Side-chain replacements in a minibinder against ribosomal protein uL29

The target is the bacterial large ribosomal subunit protein uL29.

Target sequence: MKWQDMKHLDDAGLKAKCIELRKELMGLRFQRVAGKVEKTHQFRVARRAIAQAKTLLNQRTKTV

Starting binder sequence: SLAELAREAKRTPMQAFDAITDPRVPRRGRRELAREVEDFLADLGPEAARRFRRIIAGITSPEEARRGRREFSRLVSGALARFVRAARQ

Computed backbone of the complex, before any changes:
């Protein structure tokens, strides 16, 4: 689902999405350090989405 | 808005910094959280990630942690502001 949303974003949108995802990852990691339950699946999904967004950004800069 | 997103995005790294510099937090957890902060900053700019590492490396006392926190706050604010300007282009 999020991959398909990312395909429609321009470069600014993809960069913003990366920031949102990094903030989410930091929050999940912070919860674990504070002794709260960590959602491992949500963590993996966010990391994969960031990698996909970075790949799209790199591909777009190369197609010129 | 992207400006609102950037302002909200600062809250979590500041909380993370406090945990990273708290000796009562287990060392493994502190290292993992520092890695996430570094990755966050690297998305904004590689220079920001380098400055963060230098700030953390310089902390050996509570006084240095307080000074480092203020410097980190400026670092995050500056990196987010630069990102917002670049993203609007």
């Amino acid at each position: 689902m999020k991959w398909q949303d990312m395909k429609h974003l321009d470069d600014a949108g993809l960069k913003a999405k990366c920031i949102e995802l990094r903030k989410e990852l930091m929050g999940l990691r912070f919860q674990r350090v504070a002794g709260k339950v960590e959602k491992t699946h949500q963590f993996r999904v966010a990391r994969r989405a960031i990698a996909q967004a970075k790949t799209l950004l790199n591909q777009r800069t190369k197609t010129v | 808005s992207l400006a609102e997103l950037a302002r909200e995005a600062k809250r979590t790294p500041m909380q993370a910094f406090d945990a990273i510099t708290d000796p009562r937090v287990p060392r493994r957890g502190r290292r993992e959280l520092a890695r996430e902060v570094e990755d966050f900053l690297a998305d904004l700019g590689p220079e920001a990630a380098r400055r963060f590492r230098r700030i953390i490396a310089g902390i050996t006392s509570p006084e240095e942690a307080r000074r480092g926190r203020r410097e980190f706050s400026r670092l995050v604010s500056g990196a987010l502001a630069r990102f917002v300007r670049a993203a609007r282009q």

All structures and changes in binding described here are computed predictions, and none has been measured in the lab.

Mutant 1. The replacement is L to R at position 33, in the binder's second helix, where the leucine rests against the target's R29, F30 and V33. Compared with the starting design, the binder carrying it shows a loss of predicted affinity. No reliable bound structure emerges, so the reason has to be inferred: arginine gives up a hydrophobic contact and brings a positive charge close to target R29. The leucine stays.

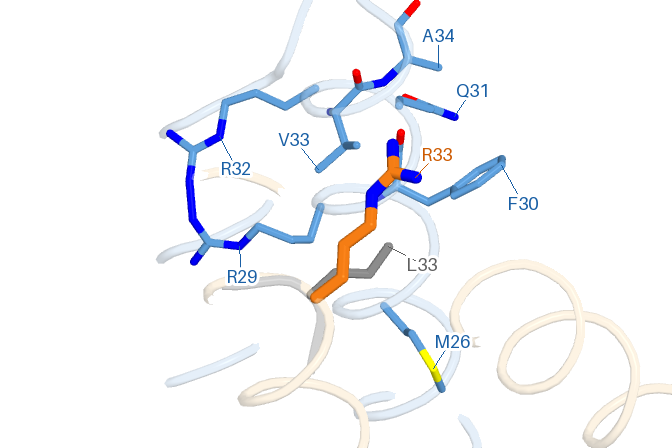
L to R at binder position 33, laid onto the earlier design's pose, with the old side chain in gray, the new one in orange and target residues including R29, F30 and V33 in blue. Here and below, any dashes link polar atoms that lie close in one sampled model; a bond that most other predictions lack is treated as absent in the text.

Mutant 2. In the binder's first helix, E to S at position 8 shortens a side chain that only grazes target K23. This makes predicted binding stronger. The serine is just as peripheral to K23, while binder L33 loses its contact with target V33 and binder F83 its contact with target A16. The contacts do not explain the gain. S8 is carried forward.

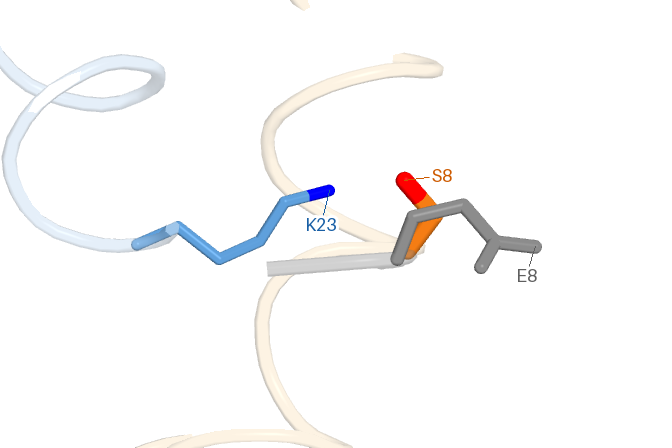
E to S at binder position 8, beside target K23.

Mutant 3. Binder E36, in the second helix, lies across the target's M26, R29 and F43 and, in this model, forms a salt bridge with its R47. E to S at position 36 is expected to lower affinity sharply. The mutant cannot be placed on the target with confidence. Serine has neither the reach nor the charge of glutamate, and the design as it stands seems unable to absorb the loss, though this result cannot say which property matters. E36 is retained.

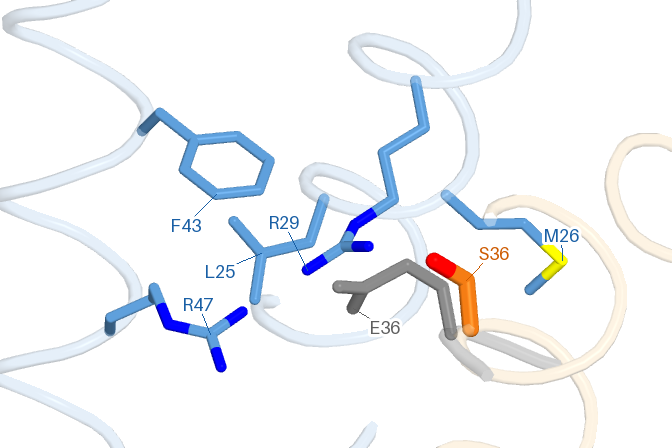
E to S at binder position 36, with target L25, M26, R29, F43 and R47.

Mutant 4. One turn along the same helix, F to D at position 40 removes a ring that sits against target R22 and M26. Next to the best design so far, this mutant is predicted to bind far worse. There is no dependable complex to inspect. Aspartate might in principle pair with the arginine, but the site probably needs a nonpolar surface to cover the methionine and the aliphatic part of R22. The replacement is dropped.

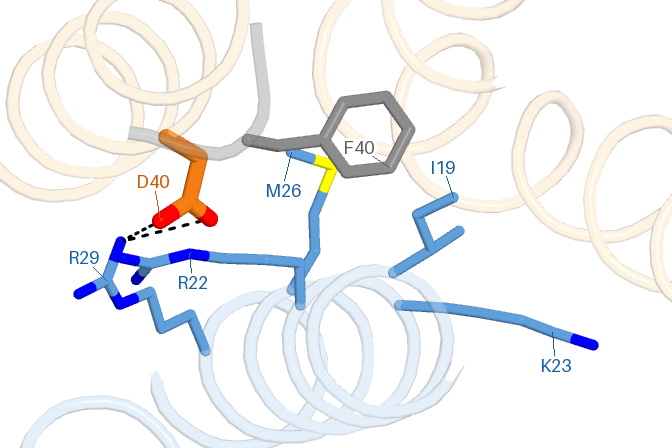
F to D at binder position 40, with target I19, R22, K23, M26 and R29.

Mutant 5. F to L at position 40 exchanges that same ring, against target R22 and M26, for a smaller aliphatic group. In comparison with the best design so far, the binder shows a loss of computed affinity, though less than with aspartate. Leucine still reaches both target residues, but the surroundings shift: the binder's T12, Q15 and D43 lose packing against the target's K23, F30 and R22, respectively, while binder A9 picks up target K23 and binder L33 regains target V33. Hydrophobicity seems to supply only part of what is needed, with the ring's size or flatness supplying the rest. F40 stays.

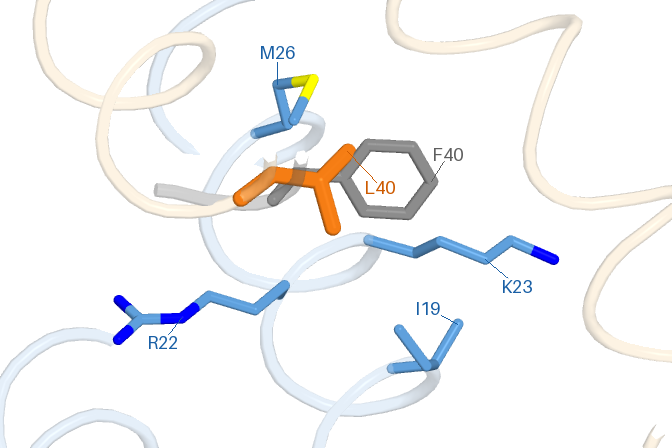
F to L at binder position 40, with target I19, R22, K23 and M26.

Mutant 6. Back in the binder's first helix, the replacement is A to S at position 16, where the alanine makes only glancing contact with target F30. It makes modelled binding stronger. The serine settles against target M26, and binder F83 recovers its contact with the target's A16. No hydrogen bond to the target appears, so a small adjustment in how the helices sit is a likelier cause than a specific polar interaction. S16 joins S8 in the best design so far.

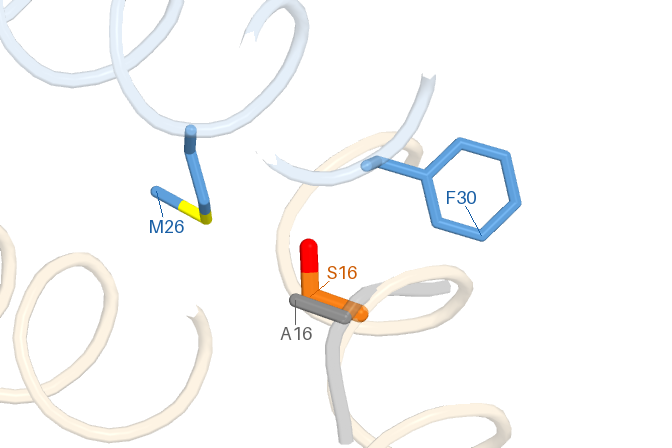
A to S at binder position 16, with target M26 and F30.

Mutant 7. Two replacements come together, E to K at position 32 and F to Y at position 83. Binder E32, in the second helix, forms salt bridges with target R29 and R32, and binder F83, in the fourth, covers target K15, A16 and I19. The pair is expected to lower affinity greatly. The lysine lies against target R29, positive beside positive, and both salt bridges are gone. The tyrosine keeps target K15 and I19 and hydrogen bonds to the K15 backbone, but lets go of A16. Among other shifts, binder V37 and D39 lose packing against target M26 and R22. Charge reversal is the more plausible culprit, but neither replacement is tested alone, and neither is kept.

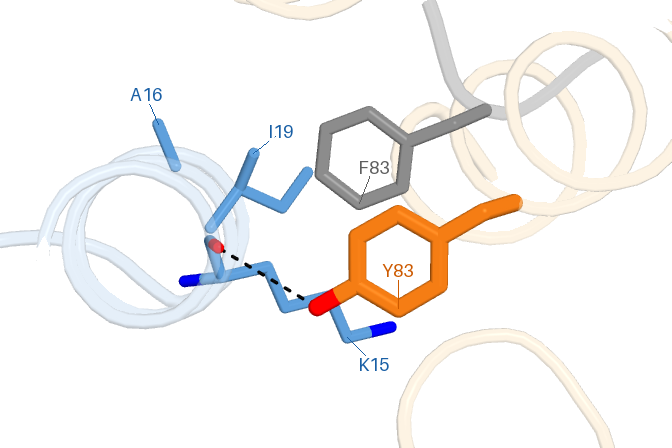
F to Y at binder position 83, with target K15, A16 and I19.

Mutant 8. The replacement is D to W at position 43, in the binder's second helix, where the aspartate leans on target R22 and forms salt bridges with both R22 and K54. Next to the best design so far, the mutant is predicted to bind much worse. Its placement on the target is uncertain. Tryptophan cannot form either salt bridge, and its bulk may also be hard to accommodate between the two basic side chains. D43 remains.

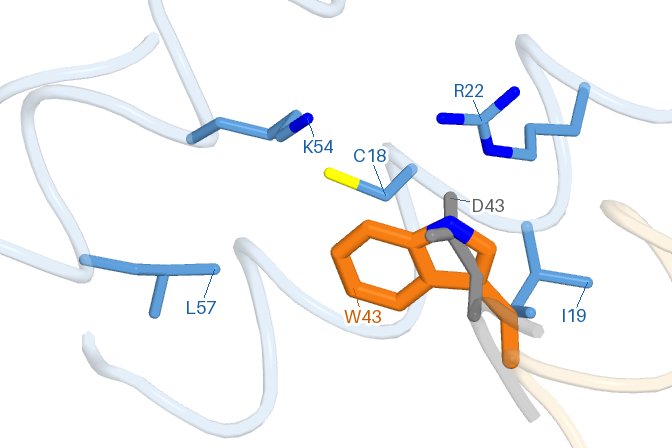
D to W at binder position 43, with target C18, I19, R22, K54 and L57.

Mutant 9. L to S at position 33 trims the binder leucine that now contacts target R29 and F30. Compared with the best design so far, this binder shows a large loss of predicted affinity. The prediction does not settle on a trustworthy binding mode. Since a small neutral side chain fares badly here, as did a long charged one, the simplest reading is that leucine's hydrophobic packing matters in itself. L33 is kept.

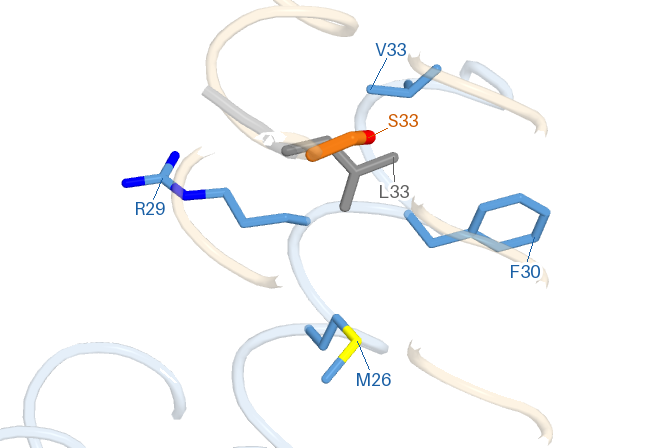
L to S at binder position 33, laid onto the earlier design's pose, with target M26, R29, F30 and V33.

Mutant 10. D to Y at position 43 puts a phenol in place of the binder carboxylate that bridges target R22 and K54. This makes predicted binding far weaker. The tyrosine lies against target C18 instead, and neighboring binder D39 loses both its packing and its salt bridge with R22. Contacts gained elsewhere, binder L33 with target V33 and binder A87 with target K15, evidently do not compensate. The likely cost is the loss of the charge network around R22, and the aspartate stays.

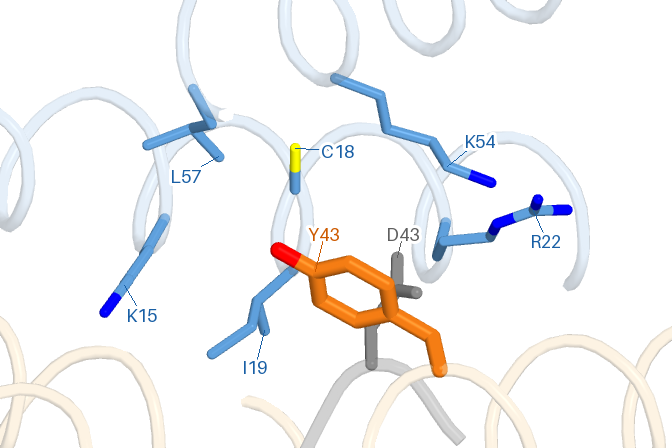
D to Y at binder position 43, with target residues including C18, R22 and K54.

Mutant 11. This one combines V to L at position 37 with L to M at position 44, both in the binder's second helix. The valine touches target M26, and the original leucine touches target I19. Together the replacements are expected to lower affinity substantially. Binder L37 only brushes M26, and M44 finds no consistent partner on the target. Farther away, binder Q15 and V25 come off target F30 and V33. Both replacements preserve hydrophobicity, so shape probably matters at one or both sites, though their effects cannot be separated. Neither is carried forward.

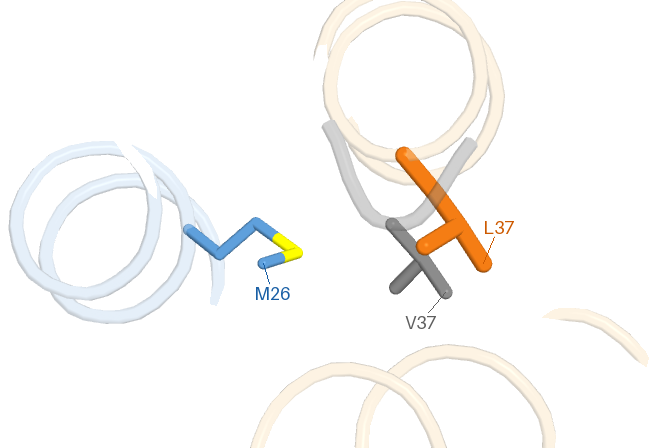
V to L at binder position 37, beside target M26.

Mutant 12. Near the end of the binder's fourth helix, A to L at position 87 enlarges a side chain that scarcely reaches target A12. Next to the best design so far, the mutant is predicted to bind better. The leucine spreads over target A12, K15 and A16, adjoining the patch covered by binder F83. The two small alanines probably leave room for a larger nonpolar group, which extends the interface without disturbing other contacts. L87 is carried forward with S8 and S16.

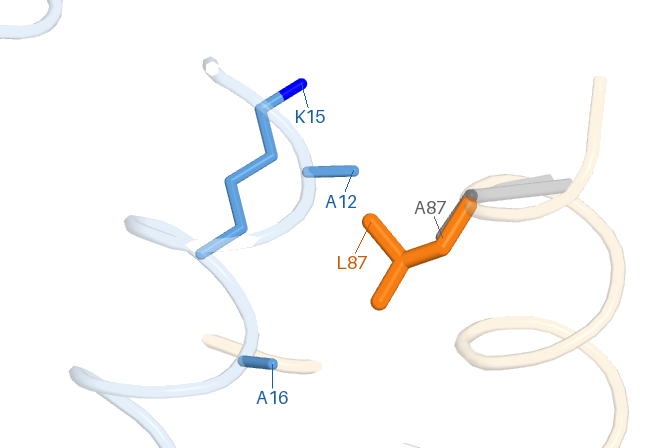
A to L at binder position 87, with target A12, K15 and A16.

Mutant 13. The replacement is Q to W at position 15, in the binder's first helix, where the glutamine lies against target F30. In comparison with the best design so far, the binder shows essentially no change in predicted affinity. Tryptophan contacts the same phenylalanine and gains no other partner, which suggests that the site tolerates extra bulk without rewarding it. Q15 stays.

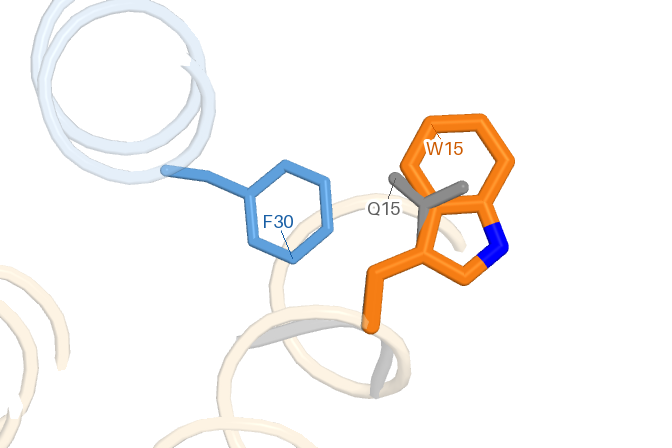
Q to W at binder position 15, beside target F30.

Mutant 14. D to N at position 43 swaps the binder carboxylate paired with target R22 and K54 for an amide of nearly the same size. It makes computed binding much weaker. No convincing complex is obtained, but the comparison is informative because asparagine removes the charge while preserving the shape. Taken with tryptophan and tyrosine, it points to the negative charge as what this position needs. D43 is retained.

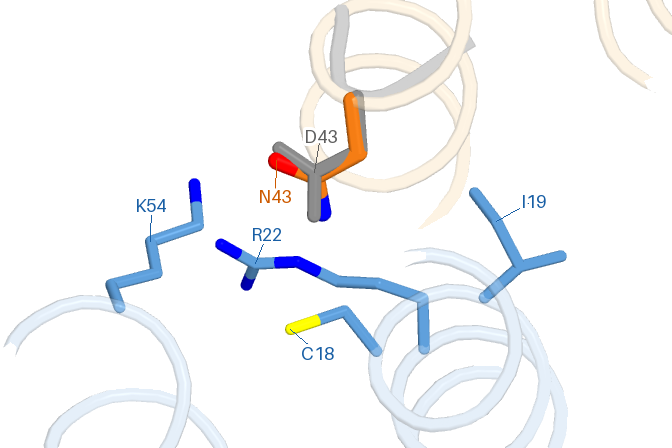
D to N at binder position 43, laid onto the earlier design's pose, with target C18, I19, R22 and K54.

Mutant 15. Here Q to M at position 15 accompanies E to S at position 36. Binder Q15 touches target F30, while binder E36 lies across target M26, R29 and F43, its salt bridge now made with R29. The pair is expected to leave affinity about where it was. Methionine keeps the F30 contact and serine keeps only M26, while binder S16 and F40 gain packing against target M26 and K23, respectively. The same serine was very costly in mutant 3. The methionine, or the S16 and L87 acquired since, may cushion its effect, and the glutamate is apparently dispensable in this setting. Neither replacement is kept.

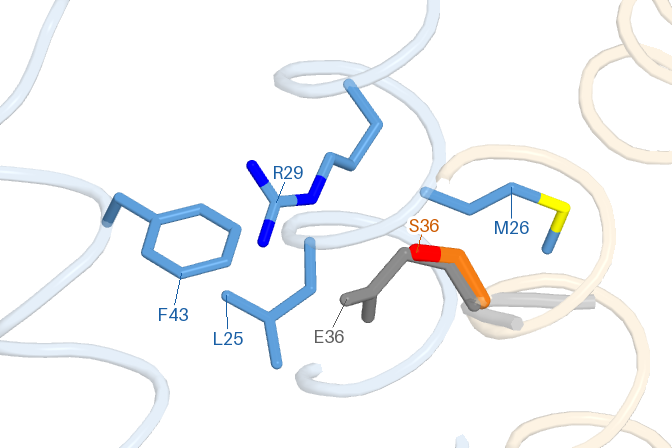
E to S at binder position 36, with target L25, M26, R29 and F43.

Mutant 16. The replacements are P to D at position 13 and E to L at position 36. Binder P13, in the first helix, touches target M26, and binder E36 contacts target M26, R29 and F43, with a salt bridge to R29. Next to the best design so far, this mutant is predicted to bind better. The aspartate keeps the M26 contact. The leucine gives up the salt bridge but holds the glutamate's packing partners and adds target L25, while binder S8 and A9 close onto target K23. Leucine plausibly suits this largely nonpolar patch, although the gain cannot be assigned to either replacement alone. Both are kept.

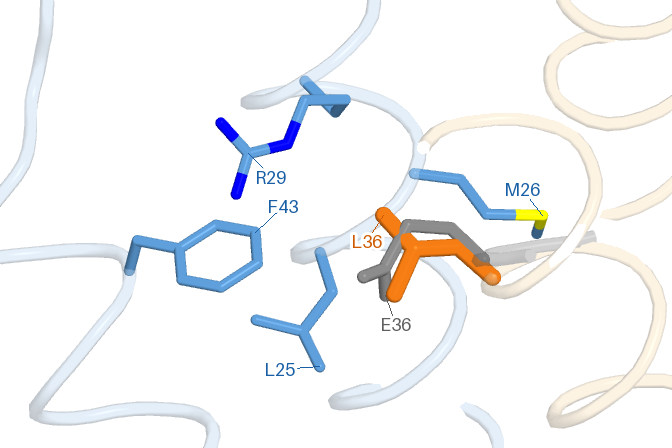
E to L at binder position 36, with target L25, M26, R29 and F43.

The best design overall is mutant 16, which is predicted to bind far better than the start and has a confidently modelled interface. It carries E to S at position 8, P to D at 13, A to S at 16, E to L at 36 and A to L at 87.

Final binder sequence: SLAELARSAKRTDMQSFDAITDPRVPRRGRRELARLVEDFLADLGPEAARRFRRIIAGITSPEEARRGRREFSRLVSGALARFVRALRQ

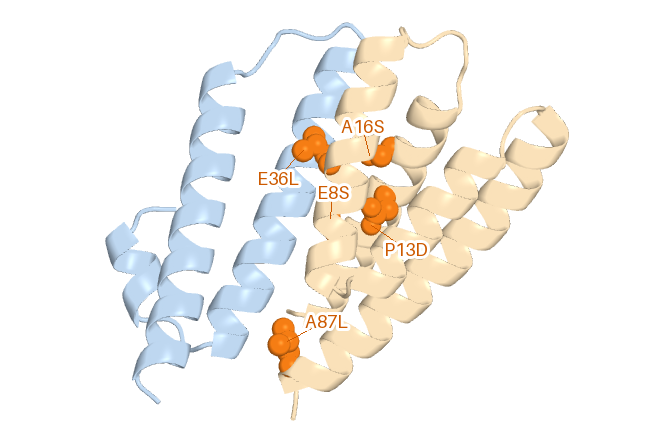
The whole final complex, with the target in pale blue, the binder in pale orange and the side chains that differ from the start as orange spheres.

Against this target, the predictions favor a binder whose second helix presents well-fitted hydrophobic side chains, flanked by acids, to the target's helical surface from I19 to F30. That means leucine at binder position 33, phenylalanine at 40, and valine and leucine at 37 and 44, with much of the packing centered on target M26. Leucine at binder position 36, facing target L25, M26, R29 and F43, is favored in combination with aspartate at 13. Among the acids, the clearest requirement is binder D43 opposite target R22 and K54. Binder D39 and E32 also pair with target R22 and R32, though neither is tested alone.

Toward the edges, the predictions favor nonpolar cover for target A12, K15, A16 and I19, supplied by binder F83 and L87. They also prefer serine at binder positions 8 and 16, for less clear reasons, although S8 hydrogen bonds to target K23 in the final model. Binder position 15, against target F30, is permissive. They disfavor removing the charge at binder position 43, putting polar or charged groups at 33 or 40, and trading the ring at 40 for leucine. Serine at 36 is a risk that depends on the rest of the design, and the predictions also argue against pairing lysine at 32 with tyrosine at 83, or leucine at 37 with methionine at 44.